# Minibinder mutations against odorant-binding protein 18a-7 from Drosophila willistoni

Target sequence: MKLFYLLIVSILMFNFCRCTDNEHFEACKKNLKISEAELDSIPRKVSIGDLSTNYRCFAKCLNEPYFGKDGKIDPKLIDNEDLRAKYVTCKNQYDNVEDVTGCDYGAYIQMCVYQE

Starting binder: DKLAALAEELYDMIANGDLDPARLKALLDKILRVVQASMMRAHHTGQPEAYALLSEMNKIGKAMEKGVESGNKEEMMEMAERLEELSEEVAAL

Predicted structure:
Amino acid sequence: MKLFYLLIVSILMFNFCRCTDNEHFEACKKNLKISEAELDSIPRKVSIGDLSTNYRCFAKCLNEPYFGKDGKIDPKLIDNEDLRAKYVTCKNQYDNVEDVTGCDYGAYIQMCVYQE
Amino acid sequence: DKLAALAEELYDMIANGDLDPARLKALLDKILRVVQASMMRAHHTGQPEAYALLSEMNKIGKAMEKGVESGNKEEMMEMAERLEELSEEVAAL
Repeated sequence: MKLFYLLIVSILMFNFCRCTDNEHFEACKKNLKISEAELDSIPRKVSIGDLSTNYRCFAKCLNEPYFGKDGKIDPKLIDNEDLRAKYVTCKNQYDNVEDVTGCDYGAYIQMCVYQE
Repeated sequence: DKLAALAEELYDMIANGDLDPARLKALLDKILRVVQASMMRAHHTGQPEAYALLSEMNKIGKAMEKGVESGNKEEMMEMAERLEELSEEVAAL
């Protein structure tokens, strides 16, 4: 009985975690009023100063699950090895950036991770 | 869908001998914008397989951008064919 209960709980927890990831992405879009068309229109090389405040805060919202207690990226929170390496590189480059809007750090990280 | 259609358009442009650098760069820029947005979506929605394919598409598209001025049709067609294949693999996920 305990084994079956543990299996059921494990299956539910796995599915719940997957739904939470997608729900977080959709919640960030909704709360910051970011459309899918807007996501497709972002220039490949753009200064974060040319990004709207709403988009910068969207980028922060997406990356909040990866923030440590100091409000900076904690690479241990990123499970994928290739992505973690990109986040480490970007963290080293932008951890000390001036954050005027409260959302600039997250925007710098987001744009850095998806550049070459 | 959208990415596959753009990749096919690029292949057709090159195959028809339309190698104008400005038109090629404009279409490649459009493709790479969609690839970048799709990489971001794939990452933040937990789709590592899609991310990997899109990352390869990003590398190929950038190599094509560097090669636009050289005008080697055979090399550009080979890269465009790979890009179209990857776009179809992404769509199949």

All structures and changes in binding described here were computed, not measured.

## N58→Q

The predicted interaction of the N58→Q variant was much stronger than that of the starting design. N58, on binder helix 3, had no consistent contact, whereas glutamine hydrogen-bonded to the backbone of target Y114. Its extra methylene probably brought the amide within reach. Binder M39 lost contact with Y114, but this design became the parent.

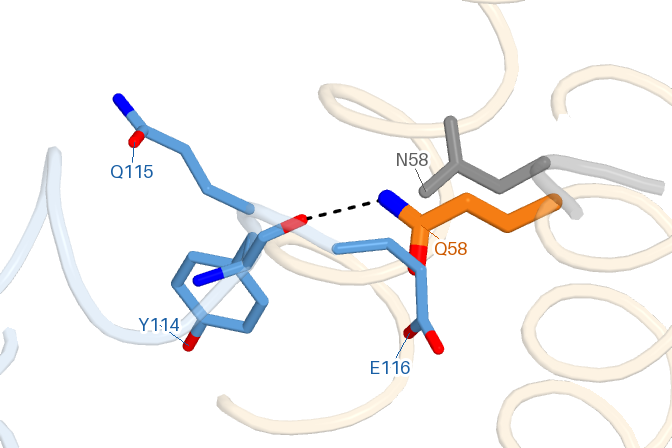
N58→Q near target Y114, Q115 and E116, with the old side chain gray, the new one orange and target residues blue. Here and below, any dashes link polar atoms that lie close in one sampled model; the discussion ignores those that don't recur across predictions.

## L32→Y

The thing to know about L32→Y is that it weakened the predicted interaction. On helix 2, leucine rested against target R44. Tyrosine kept that contact, reached target E116 and hydrogen-bonded to its backbone, while binder Q36 gained a bond to the target Y114 backbone. These added contacts did not explain the decline, and leucine stayed.

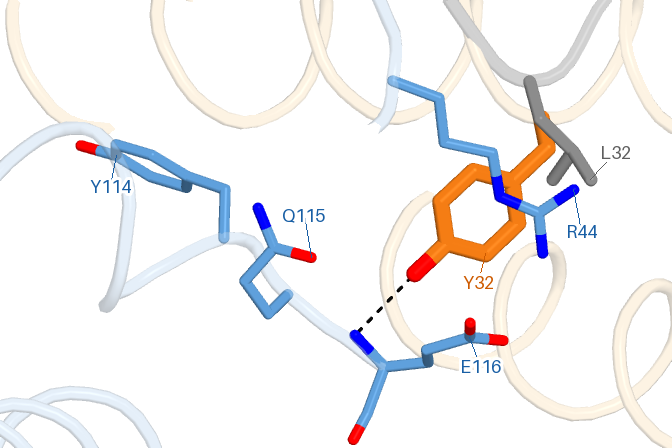
L32→Y with target R44, Y114, Q115 and E116.

## Q36→R

For Q36→R, the model expected binding to rise. This helix 2 glutamine had touched target Y114 and hydrogen-bonded to the R44 backbone. Arginine still touched Y114, but also lay against target I42 and bonded to the backbone of I42 and P43. A long side chain with several hydrogen-bond donors plausibly suited the carbonyls of that loop.

Binder R33, V34 and A37 gained contacts with target S41, D40 and L39 respectively, while binder M40 left target F25, L39 and L62. The new parent carried Q58 and R36.

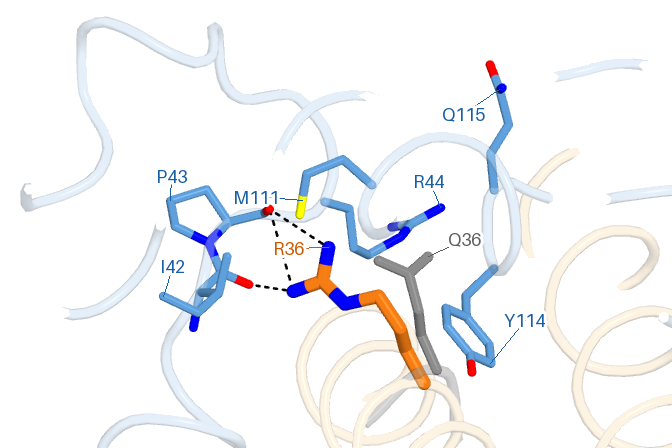
Q36→R with target I42, P43, R44 and Y114.

## P48→N

P48→N appeared to have no real effect on predicted binding. The helix 3 proline only grazed target N80, and asparagine made a hydrogen bond to it, while binder M40 lost contact with target Q110. A peripheral bond that competes with water may be worth little. The parent was unchanged.

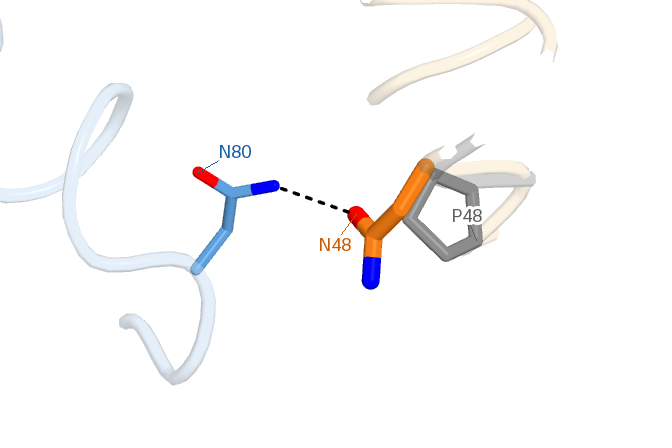
P48→N beside target N80.

## H43→M + K62→M

The H43→M + K62→M variant lost predicted strength against the parent. On helix 2, H43 had nestled among target Y66, L83, Y87 and Y114, hydrogen-bonding to Y87, and methionine retained only L83 and Y114. On helix 3, M62 still touched target E116 but could not form the lysine's salt bridge, though it removed a like charge near target R44.

Binder Q58 also lost its backbone bond. Either mutation could have been responsible, and neither was kept.

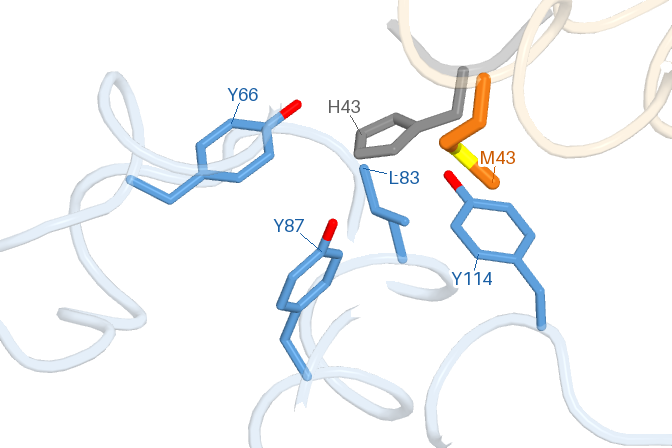
H43→M among target Y66, L83, Y87 and Y114.

## D29→Q

What mattered about D29→Q was that it weakened the modelled interaction. The helix 2 aspartate formed a salt bridge with target R44, which neutral glutamine merely brushed. Binder R33 also lost its bond to the target S41 backbone. Losing the charge pair was the likeliest cause, and D29 remained.

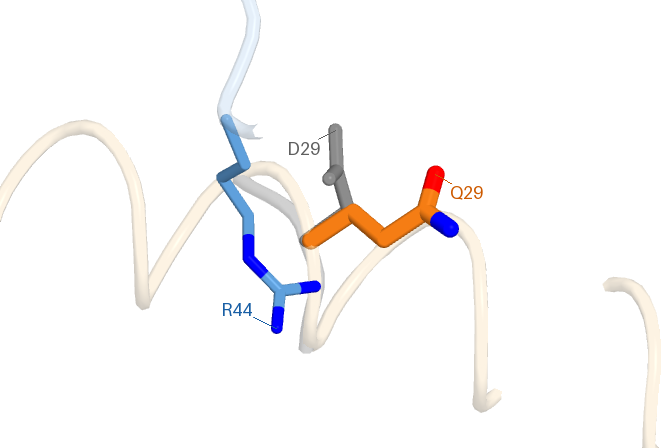
D29→Q next to target R44.

## Y51→I

With Y51→I, the model expected binding to hold. The helix 3 tyrosine lay against target L83 and Y114, while the shorter isoleucine gave up both and only skimmed N80. Binder H43 exchanged its hydrogen bond to target Y87 for one to Y114. The ring therefore seemed dispensable, perhaps because its neighbors adjusted, but the mutation was not carried forward.

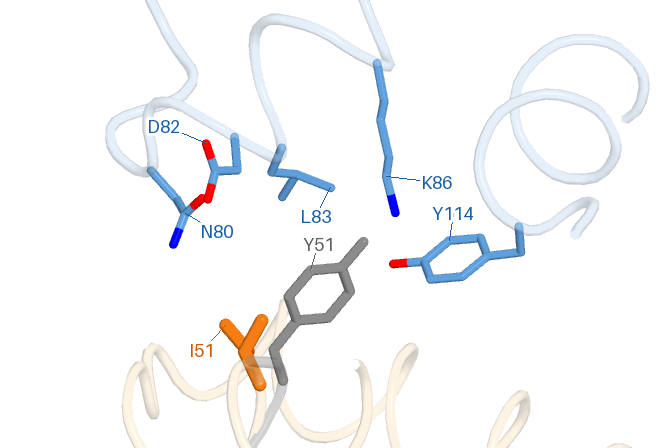
Y51→I near target N80, L83 and Y114.

## H44→N + K62→G

H44→N + K62→G appeared to impair binding in the prediction. H44, on helix 2, touched target F25 and L62 and hydrogen-bonded to Q110, Y114 and the L62 backbone. Asparagine stayed against F25 and L62 but made none of those bonds.

Glycine at binder position 62 lost the salt bridge and packing with target E116, and it also tends to destabilize helices. The two effects could not be separated, and the parent stood.

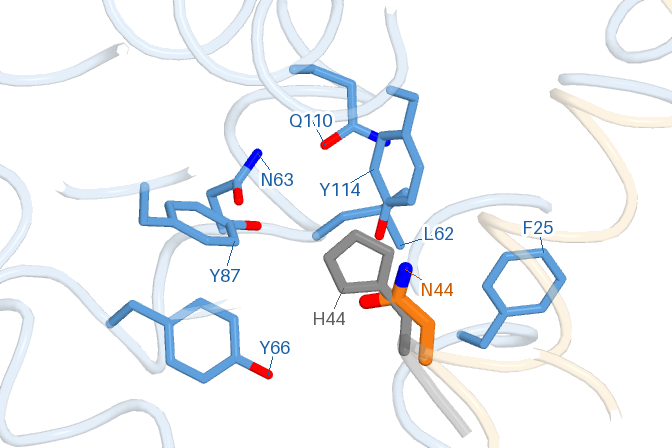
H44→N with target F25, L62, Q110 and Y114.

## L32→Y with R36 present

On the parent carrying R36, the L32→Y variant lost a great deal of predicted strength. Tyrosine again added target E116 to leucine's contact with R44, this time without the backbone hydrogen bond. Binder D29 lost its salt bridge to R44, and binder R33 lost contact with that residue too.

The larger ring may have disturbed the arrangement around R44, although the earlier decline had come without those losses. Leucine was favored in both backgrounds and was retained.

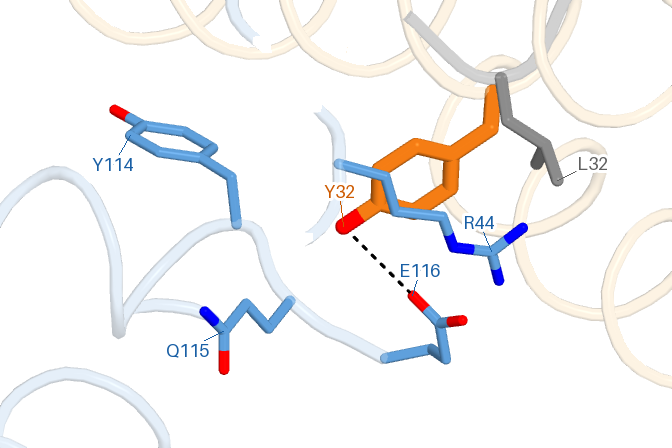
L32→Y beside target R44, Y114 and E116.

## R33→Q + Q58→E

The main point about R33→Q + Q58→E is that it sharply weakened the predicted interaction. On helix 2, R33 had touched target R44 and bonded to the S41 backbone. Glutamine bonded to the D40 backbone instead and touched I42 and R44.

E58 lost both the bond to the target Y114 backbone and the contact with E116. Glutamate cannot normally donate a hydrogen bond to a carbonyl, and E116 might repel it. This design alone could not apportion the loss, and it was set aside.

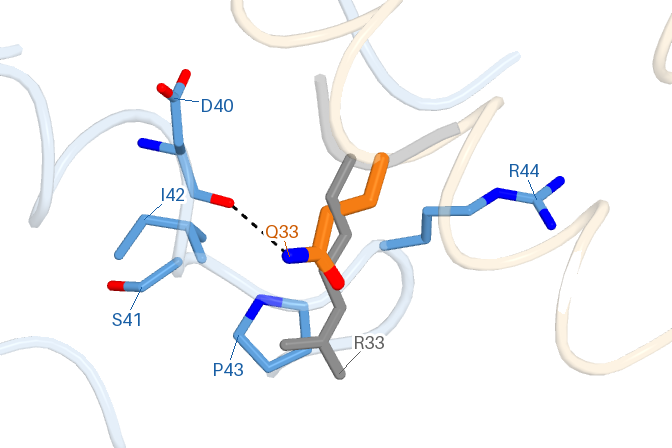
R33→Q along target D40, S41, I42, P43 and R44.

## R33→Q

For R33→Q alone, the model expected binding to stay about level. Glutamine again moved the backbone bond from target S41 to D40, and it touched I42 in place of R44. Either polar side chain could apparently serve here. That pointed to Q58→E, alone or in combination, as the source of the previous large drop. The parent kept R33.

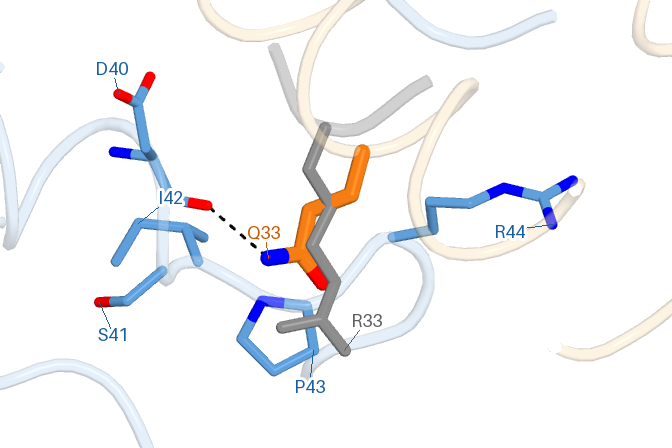
R33→Q with target D40, S41, I42 and R44.

## R41→D + E65→N

R41→D + E65→N appeared to impair predicted binding severely. In the parent, R41 on helix 2 leaned on target F25 and formed salt bridges with E26 and E36, despite nearby K29. E65 on helix 3 paired with target R44, though it sat close to the like-charged E116.

The variant could not be placed reliably on the target, so its contacts were unknown. Reversing a charge beside acidic residues and neutralizing a partner of R44 were both plausible causes. Neither mutation was kept.

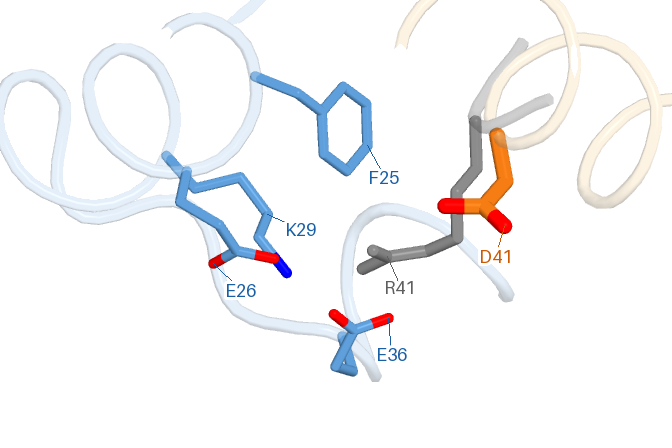
R41→D with target F25, E26, K29 and E36.

## H43→R

The H43→R variant roughly kept the parent's predicted strength. Arginine held on to target L83 and Y114, lost histidine's contacts with Y66 and Y87, and brought a positive charge near target K86. The contacts did not explain why this cost so little.

Since methionine had shed the same tyrosine contacts, the result cast some suspicion on K62→M in that earlier pair, without proving it. H43 stayed.

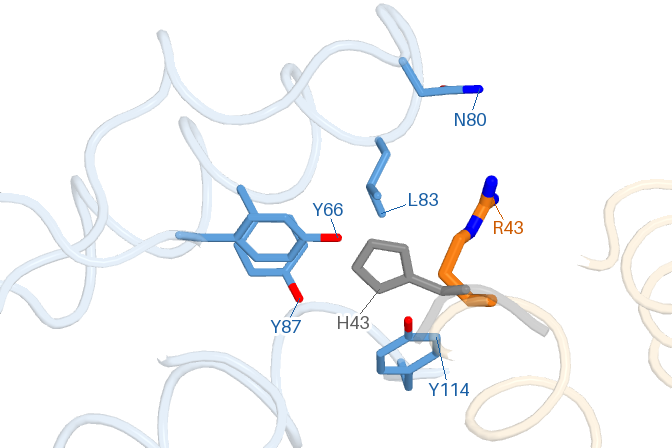
H43→R among target Y66, L83, Y87 and Y114.

## Y51→F

The thing to note about Y51→F is that it left the predicted interaction essentially alone. Phenylalanine sat against target L83 and Y114 just as tyrosine had, so the hydroxyl seemed unnecessary. Together with the isoleucine result, this suggested a tolerant position. The parent did not change.

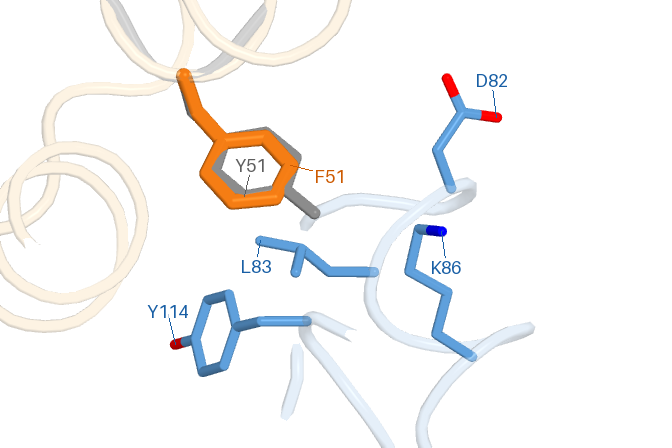
Y51→F near target L83, K86 and Y114.

## Q58→Y

For Q58→Y, the model expected binding to fall. Tyrosine kept glutamine's contact with target E116 but lost the bond to the Y114 backbone, and binder H44 lost its own hydrogen bond to Y114. A rigid ring presumably could not put a donor where the flexible amide had. Q58 was retained.

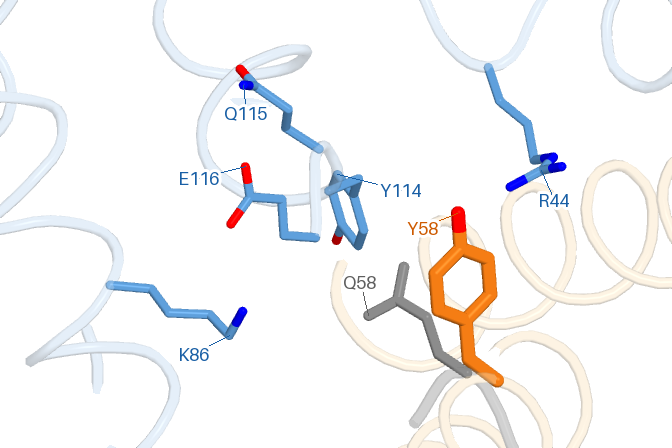
Q58→Y with target R44, Y114, Q115 and E116.

## Q58→W

Q58→W appeared to reduce binding in the model. Tryptophan lay against target R44, giving up both the E116 contact and the Y114 backbone bond, and was not kept. Asparagine, glutamate, tyrosine and tryptophan all lacked that bond, and every design carrying them was predicted to be weaker than its glutamine counterpart. This suggested that a well-placed donor mattered more than bulk.

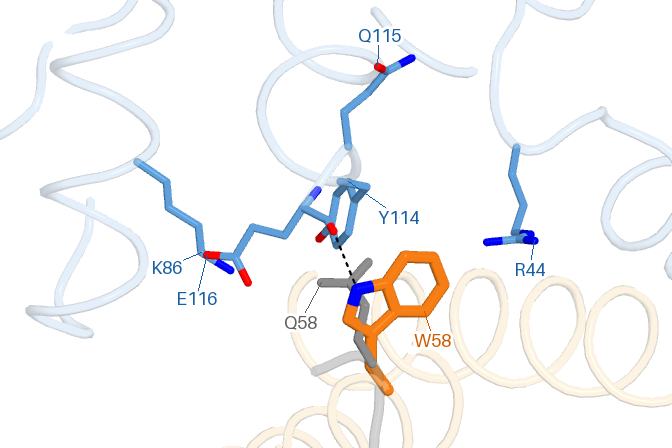
Q58→W with target R44, Y114, Q115 and E116.

## S38→R + E65→D

The S38→R + E65→D variant gained predicted strength over the parent. On helix 2, S38 had no consistent contact, and arginine made only glancing contact with target D40. D65 preserved the salt bridge to target R44 without glutamate's close approach to E116. Binder D29 added packing against R44, and binder R36 gained a bond to its backbone.

Less repulsion from the shorter acid and a positive charge near D40 could each have helped, but neither mutation was tested alone. Both were carried forward.

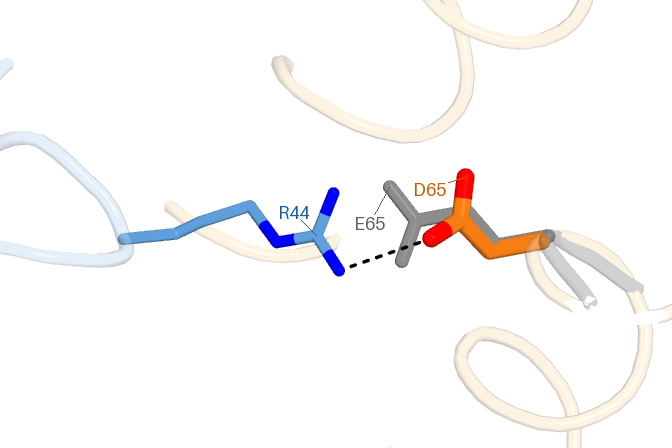
E65→D beside target R44.

## What the predictions favored

The best design overall combined Q36→R, S38→R, N58→Q and E65→D, and was predicted to bind far better than the start, with a confidently modelled interface.

Final binder: DKLAALAEELYDMIANGDLDPARLKALLDKILRVVRARMMRAHHTGQPEAYALLSEMQKIGKAMDKGVESGNKEEMMEMAERLEELSEEVAAL

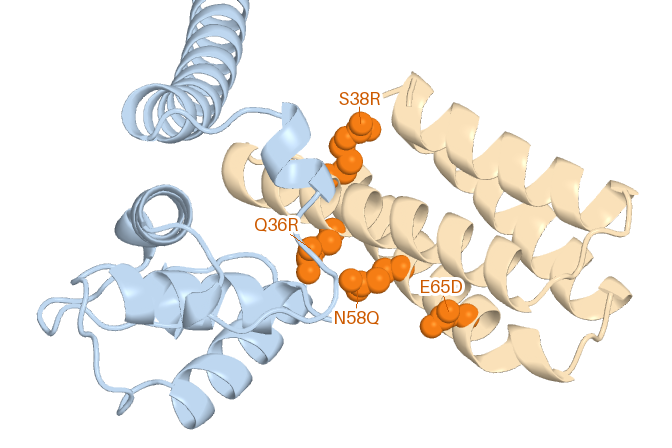
The final complex, with the target pale blue, the binder pale orange and side chains that differ from the start as orange spheres.

The clearest preference was for hydrogen-bond donors that reached the target's backbone: glutamine at binder position 58 for target Y114, and arginine at binder position 36 for the I42–R44 loop. Around target R44, the predictions favored an acid at binder position 29 and leucine at 32. Aspartate at 65 fitted well there too, though it shared its gain with R38.

Binder M39, M40, H43 and H44 gathered around target Y114, with H44 also reaching F25 and L62. Binder R41 paired with target E26 and E36, and binder K62 lay against E116. H44, R41 and K62 looked worth preserving, but were only changed in pairs, and M39 and M40 were never mutated. Binder positions 33, 43, 48 and 51 each tolerated a single mutation without gaining from it.

The predictions argued against tyrosine at 32, aromatic rings and probably glutamate at 58, and giving up the salt bridges to target R44. Extra contacts alone did not guarantee better predicted binding.